Target, the molybdopterin synthase sulfur carrier subunit: MATVTILYFASLREQLGREQETATVSAEGESVATLLSALRARDAALNDLFEQTPRIRVAINQALGSFQDSVRPGDELAFFPPMTGG

Starting nanobody, numbered sequentially along the chain: QVQLVESGGGLVQAGGSLRLSCAASGFTFKPEEMAWFRRAPGKEREFVAAITWDLGFPYYADSVKGRFTISRDHAKNTVSLQMNSLRPEDTAVYYCAANASGGDDVEDPDGYDYWGQGTRVTVSA

All structures and binding changes described here are predictions from a computational model, not measurements.

## Variant 1: E32L

Binder Glu32, in CDR1, rests against target Pro82 and Met83 and hydrogen-bonds to the backbone of Met83 and Thr84. With E32L, the predicted interaction suffers greatly. No reliable pose emerges, but a likely cause is that leucine cannot accept the hydrogen bonds a carboxylate can. The starting nanobody remains the working design.

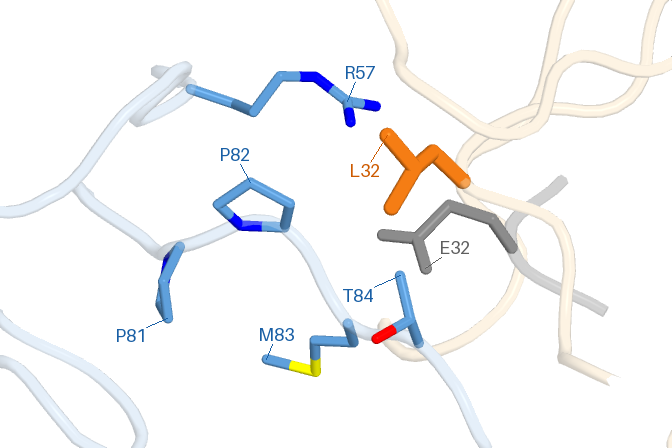
E32L near target Arg57 and Pro81 to Thr84, with the old side chain gray, the new one orange and target residues blue. Throughout, dashed lines are the polar contacts of just the one model drawn; the discussion ignores those that don't recur across predictions.

## Variant 2: Y59K

Binder Tyr59, in CDR2, lies against target Leu64. Predicted binding under Y59K is improved. Lys59 only grazes Leu64, and binder Glu32 gains a hydrogen bond to target Thr84. A flexible, polar side chain may suit this position better than an aromatic ring. Y59K enters the working design.

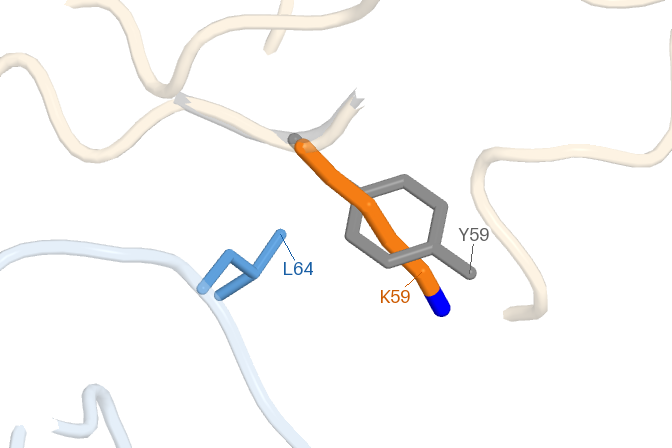
Y59K beside target Leu64.

## Variant 3: D54L, F57L, P58Q

In the binder's CDR2, Asp54 touches target Met83, Phe57 covers target Ala59, Gln62, Leu64, Ala78 and Phe80, and Pro58 shares a backbone hydrogen bond with target Leu64. Together, D54L, F57L and P58Q greatly weaken predicted binding.

Leu54 adds contact with target Thr84 and Gln58 keeps the backbone bond, but Leu57 loses both alanines, and binder Leu55 parts from target Phe9. Poorer hydrophobic coverage is a plausible cause, although no mutation is isolated here. None is kept.

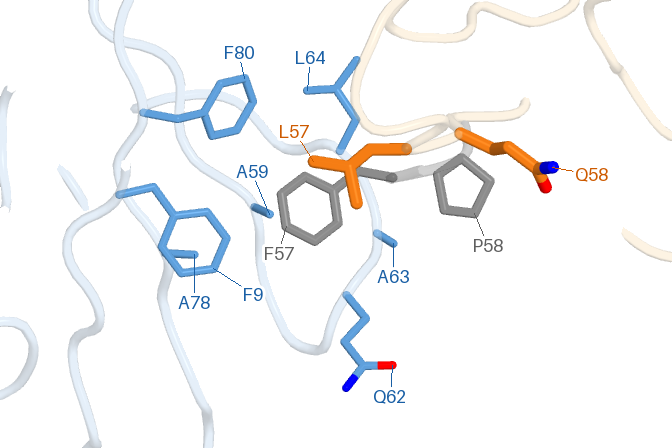
F57L and P58Q with target Phe9, Ala59, Gln62, Leu64, Ala78 and Phe80.

## Variant 4: L55V

Binder Leu55, in CDR2, sits among target Phe9, Phe80 and Met83. Upon L55V, the complex is predicted to form much less readily. Val55 reaches only Phe80, and binder Glu32 exchanges its hydrogen bonds to target Thr84 for a salt bridge with target Arg57. Binder Lys30 and Trp53 now meet Met83, but apparently cannot compensate for a side chain too short to span this hydrophobic cluster. Leu55 stays.

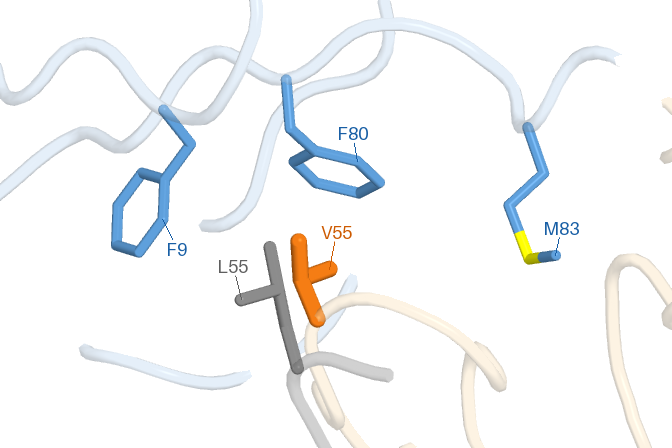
L55V with target Phe9, Phe80 and Met83.

## Variant 5: F57M

F57M replaces the binder ring that covers target Ala59, Gln62, Leu64, Ala78 and Phe80. The modelled interaction suffers severely, and the binder cannot be placed with confidence. Methionine is hydrophobic, but its flexible chain probably substitutes poorly for a broad, rigid face. Phe57 is retained.

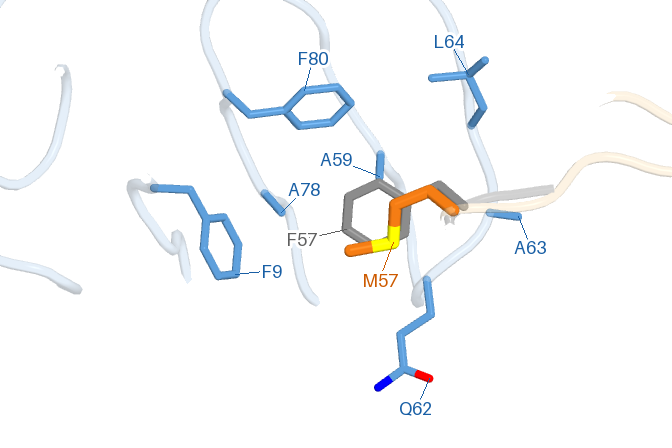
F57M with target Phe9, Ala59, Gln62, Leu64, Ala78 and Phe80.

## Variant 6: D54I

Binder Asp54 places a charged side chain against target Met83. Computed binding under D54I is improved. Ile54 contacts both Met83 and Thr84 of the target, while binder Lys30 gains packing and a backbone hydrogen bond with Thr84. A nonpolar side chain is probably a better neighbor for methionine than a carboxylate, which is costly to shield from water. D54I joins Y59K in the working design.

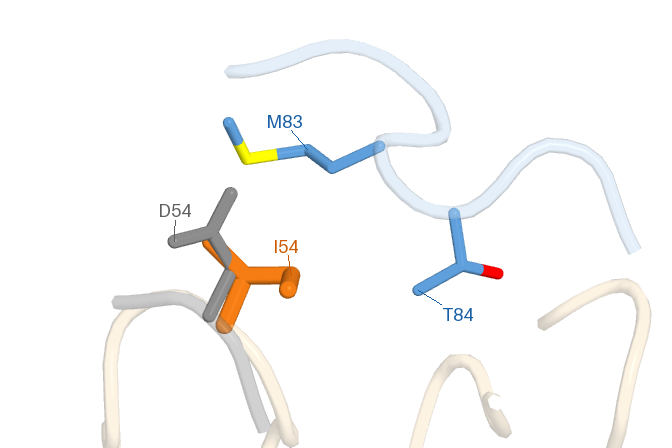
D54I with target Met83 and Thr84.

## Variant 7: K30S

Binder Lys30, in CDR1, meets target Thr84 through packing and a backbone hydrogen bond. K30S leaves predicted binding about as it is. Ser30 keeps the bond and loses the packing, while binder Phe29 settles against target Gly85 and Gly86. These changes may offset each other, or may each matter little. The working design keeps Lys30.

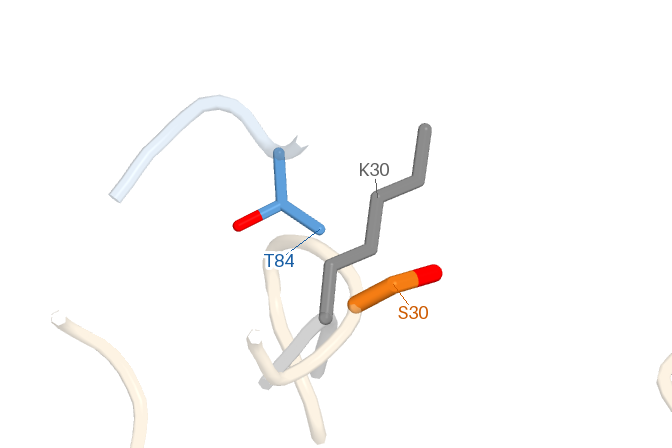
K30S beside target Thr84.

## Variant 8: K59W

Binder Lys59 makes only marginal contact with target Leu64. Upon K59W, the complex is expected to form far less readily. Trp59 restores the packing against Leu64 that tyrosine had, so contact alone does not explain the result. Both aromatic residues fare worse than lysine, suggesting that ring bulk is unwelcome or that the positive charge helps. Lys59 stays.

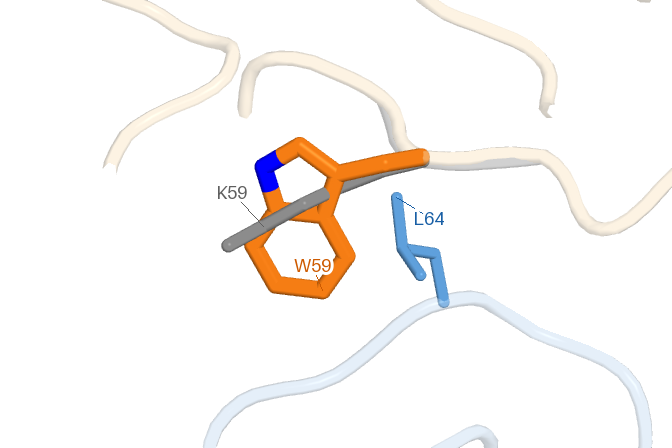
K59W beside target Leu64.

## Variant 9: T52M, L55E, G103F

Binder Thr52, in CDR2, contacts target Leu64 and Phe80, binder Leu55 contacts target Phe9, Phe80 and Met83, and Gly103 in CDR3 brushes target Arg57. With T52M, L55E and G103F, the predicted interaction suffers heavily, and no dependable pose results. Placing Glu55 in a hydrophobic cluster is a likely penalty, though added bulk at the other positions may contribute. All three are dropped.

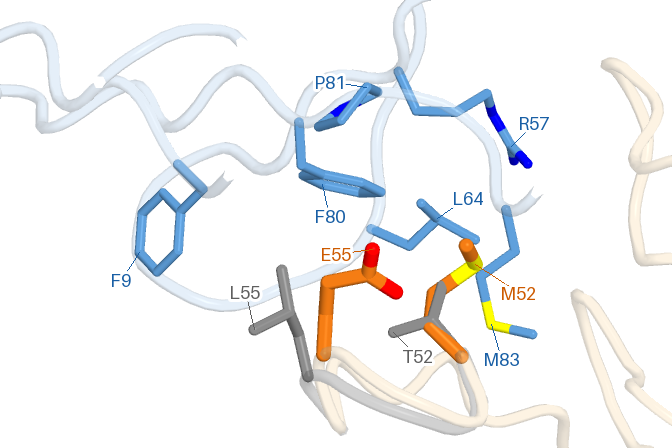
T52M and L55E with target Phe9, Arg57, Leu64, Phe80 and Met83.

## Variant 10: E32L, A100R, S101D

Binder Glu32 hydrogen-bonds to target Met83 and Thr84. In CDR3, Ala100 lightly touches target Thr84 and Gly86, and Ser101 grazes target Arg55. Predicted binding under E32L, A100R and S101D is strongly impaired.

Leu32 lies along target Pro82 to Thr84 without the hydrogen bonds, while Arg100 and Asp101 remain peripheral. E32L was already very costly alone, which suggests that packing cannot replace those polar contacts. The working design is unchanged.

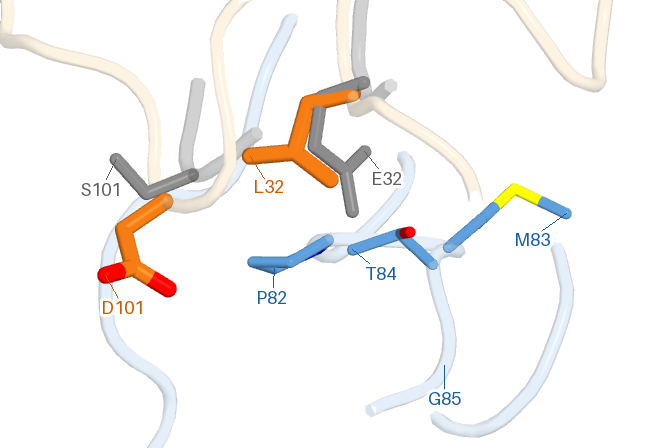
E32L and S101D with target Pro82, Met83, Thr84 and Gly85.

## Variant 11: T52F, I54D, F57Y

Binder Thr52 and Phe57 share the target surface around Leu64 and Phe80, while binder Ile54 lies on target Met83 and Thr84. Combining T52F, I54D and F57Y sharply weakens modelled binding.

Phe52 additionally reaches target Met83, and Tyr57 target Ala63, but binder Asp54 and Lys30 lose Thr84. Reversing the favorable D54I probably explains part of the loss. Crowding at position 52 or burial of the tyrosine hydroxyl could add to it. The set is discarded.

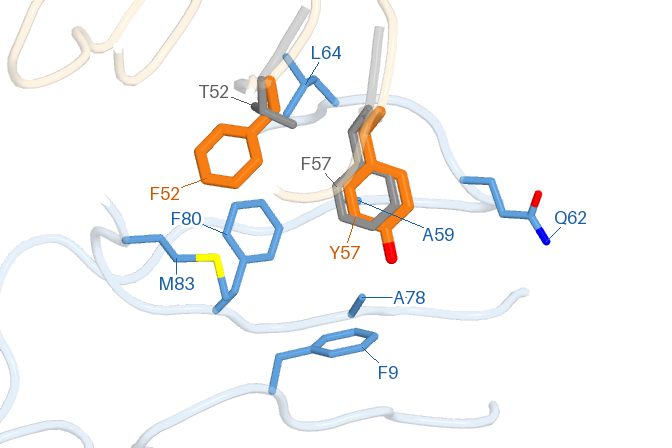
F57Y and T52F with target Phe9, Ala59, Gln62, Leu64, Ala78, Phe80 and Met83.

## Variant 12: T52E, F57W, G103D

Binder Thr52 and Phe57 both touch target Leu64 and Phe80, and binder Gly103 skims target Arg57. Upon T52E, F57W and G103D, the complex is predicted to form less readily.

Trp57 keeps the phenylalanine's contacts and adds target Phe9 and Ala63. Glu52 loses Phe80, and Asp103 approaches target Arg55 and Arg57 without forming a salt bridge. A charge beside Leu64 may outweigh the wider aromatic coverage, but tryptophan's own effect is unresolved. None is carried forward.

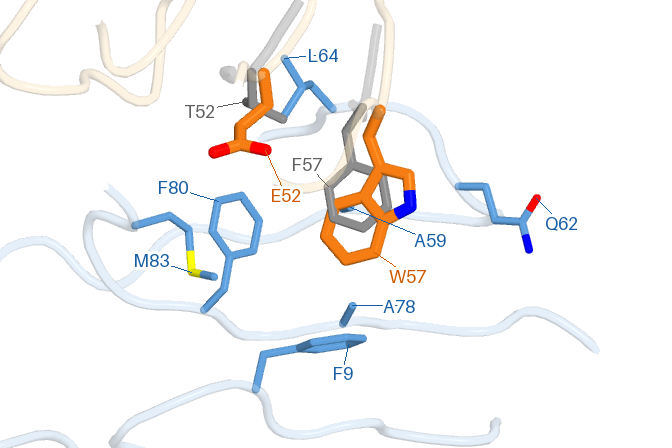
F57W and T52E with target Phe9, Ala59, Gln62, Leu64, Ala78, Phe80 and Met83.

## Variant 13: P31Q, L55I, G103E

Binder Pro31, in CDR1, grazes target Thr84, binder Leu55 spans target Phe9, Phe80 and Met83, and binder Gly103 lies near target Arg57. With P31Q, L55I and G103E, the computed interaction suffers.

Ile55 keeps leucine's partners, and Gln31 and Glu103 form backbone hydrogen bonds with target Gly85 and Arg57, respectively. However, binder Lys30 loses its hold on Thr84. That loss or isoleucine's different branching may be responsible. The working design stands.

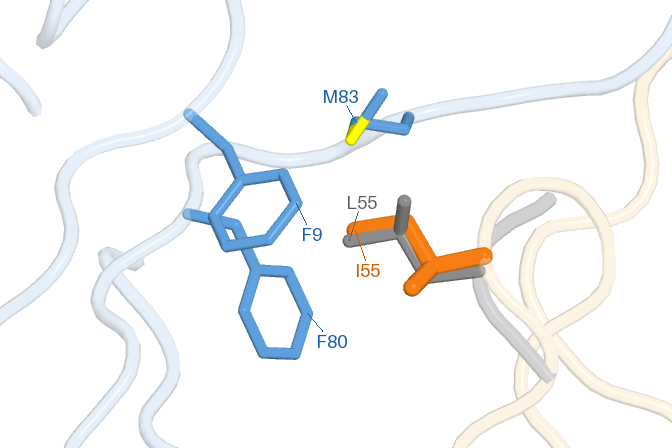
L55I with target Phe9, Phe80 and Met83.

## Variant 14: L55Y, F57I, S101E

Binder Leu55 and Phe57 cover the hydrophobic surface around target Phe80, while binder Ser101 just reaches target Arg55. Predicted binding under L55Y, F57I and S101E is severely impaired. No trustworthy pose is available to show why, but swapping the aromatic and aliphatic character of positions 55 and 57 plausibly spoils their fit. None is retained.

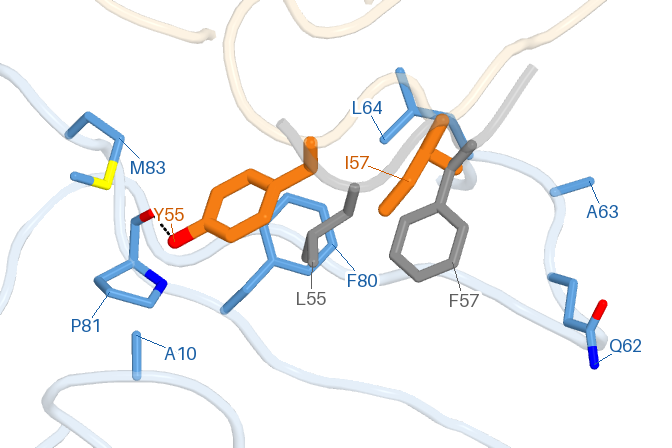
F57I and L55Y with target Ala10, Gln62, Leu64, Phe80 and Met83.

## Variant 15: F57L

F57L, now on its own, replaces the binder ring lying over target Ala59, Gln62, Leu64, Ala78 and Phe80. The mutation greatly weakens predicted binding. Leu57 misses Ala78, binder Thr52 loses target Phe80, and binder Leu55 loses target Phe9. The ring thus seems both to fill its own site and to support its neighbors' packing, and its removal could suffice to explain variant 3. Phe57 stays.

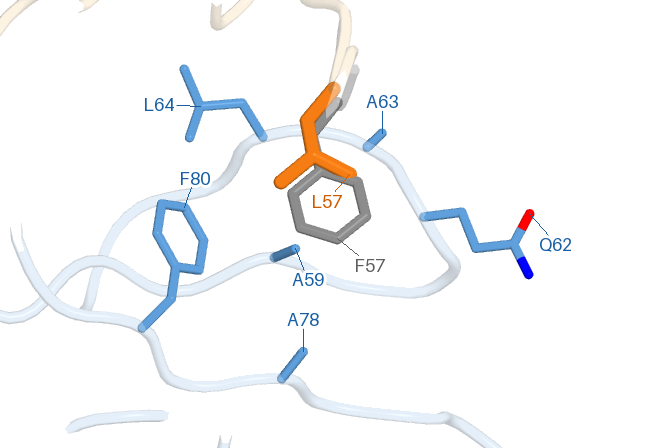
F57L with target Ala59, Gln62, Ala63, Leu64, Ala78 and Phe80.

## Variant 16: K30S, A100L, S101R

Binder Lys30 contacts target Thr84. In CDR3, Ala100 brushes target Thr84 and Gly86, and Ser101 target Arg55. Upon K30S, A100L and S101R, the complex is predicted to form more readily.

Ser30 keeps both packing and the backbone hydrogen bond with Thr84, and binder Phe29 gains target Gly85 and Gly86. Leu100 hardly touches the target, while Arg101 makes a backbone hydrogen bond to Arg55 despite bringing like charges close. Because K30S alone was neutral and gave the same Phe29 contacts, the gain probably involves the CDR3 mutations or the combination. All three enter the working design.

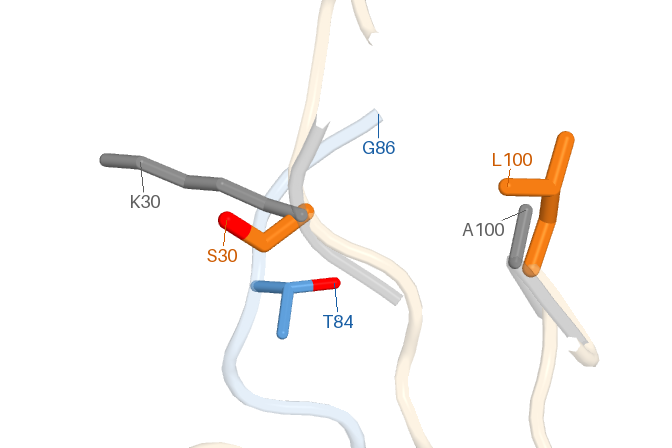
K30S and A100L with target Thr84 and Gly86.

## Variant 17: F29S, I54D, L55V

Binder Phe29, in CDR1, lies on target Gly85 and Gly86. In CDR2, Ile54 touches target Met83 and Thr84, and Leu55 target Phe9, Phe80 and Met83. With F29S, I54D and L55V, the modelled interaction suffers greatly.

Ser29 only skims Gly85, Asp54 keeps just Met83, and Val55 just Phe80. Binder Ser30 and Glu32 also lose hydrogen bonds to Thr84. The result agrees with the single mutations at positions 54 and 55, so the share due to F29S is unknown. The set is dropped.

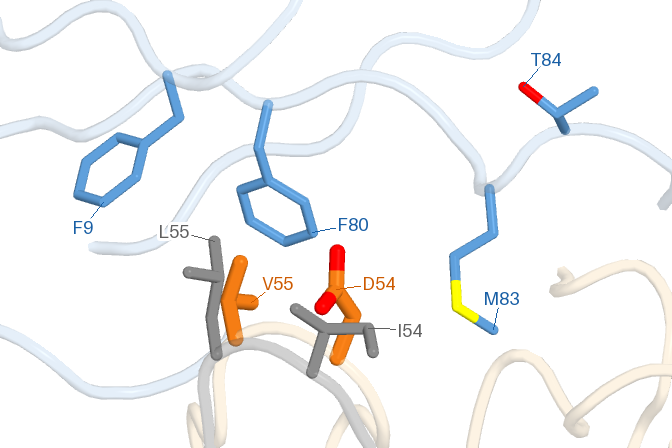
L55V and I54D with target Phe9, Phe80, Met83 and Thr84.

## Variant 18: P31L

Binder Pro31 has only glancing contact with target Thr84. Predicted binding under P31L is impaired. Leu31 is equally peripheral, but binder Phe29 leaves target Gly85 and Gly86, and binder Ser30 loses its backbone bond to Thr84. New backbone bonds from binder Leu100 to Thr84 and binder Gly102 to target Arg55 apparently do not compensate. Proline's rigidity may hold CDR1 in a useful shape, and Pro31 stays.

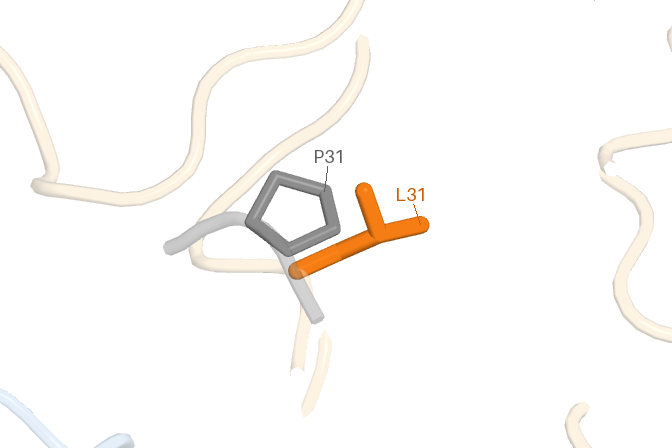
P31L, with no target residue close enough to be drawn.

## The resulting design

The best design is variant 16, which carries K30S, D54I, Y59K, A100L and S101R. It is predicted to bind far better than the starting nanobody, and its interface is modelled with confidence.

Sequence: QVQLVESGGGLVQAGGSLRLSCAASGFTFSPEEMAWFRRAPGKEREFVAAITWILGFPKYADSVKGRFTISRDHAKNTVSLQMNSLRPEDTAVYYCAANLRGGDDVEDPDGYDYWGQGTRVTVSA

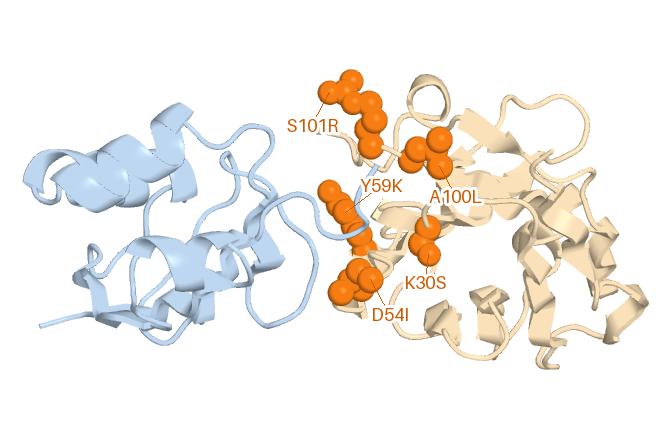
The whole complex, with the target pale blue, the binder pale orange and side chains that differ from the start as orange spheres.

## What the predictions favor

The predictions favor a closely fitted hydrophobic center in the binder's CDR2. Phe57 supplies an aromatic face for target Ala59, Gln62, Leu64, Ala78 and Phe80. Binder Leu55 has the reach to span target Phe9, Phe80 and Met83, and nonpolar Ile54 suits target Met83 and Thr84 better than aspartate does. Alongside them, the binder keeps a small Thr52 and a backbone bond from Pro58 to target Leu64, and does best with lysine at position 59.

Polar contacts flank this center. Binder Glu32 hydrogen-bonds to target Met83 and Thr84, and binder Glu33, which is never varied, forms a salt bridge with target Arg57. Binder Pro31 appears to position Phe29 and Ser30 along the target's C-terminal tail. In CDR3, Arg101 and Gly103 make backbone bonds to target Arg55 and Arg57, although Leu100 and Arg101 are supported only as part of a combination.

The predictions disfavor leucine or methionine at binder position 57, a shorter side chain at 55, aromatic rings at 59, and leucine in place of Pro31 or Glu32. Variants that put acidic residues into the hydrophobic center also fare poorly, and extra contacts alone are no sign of better predicted binding.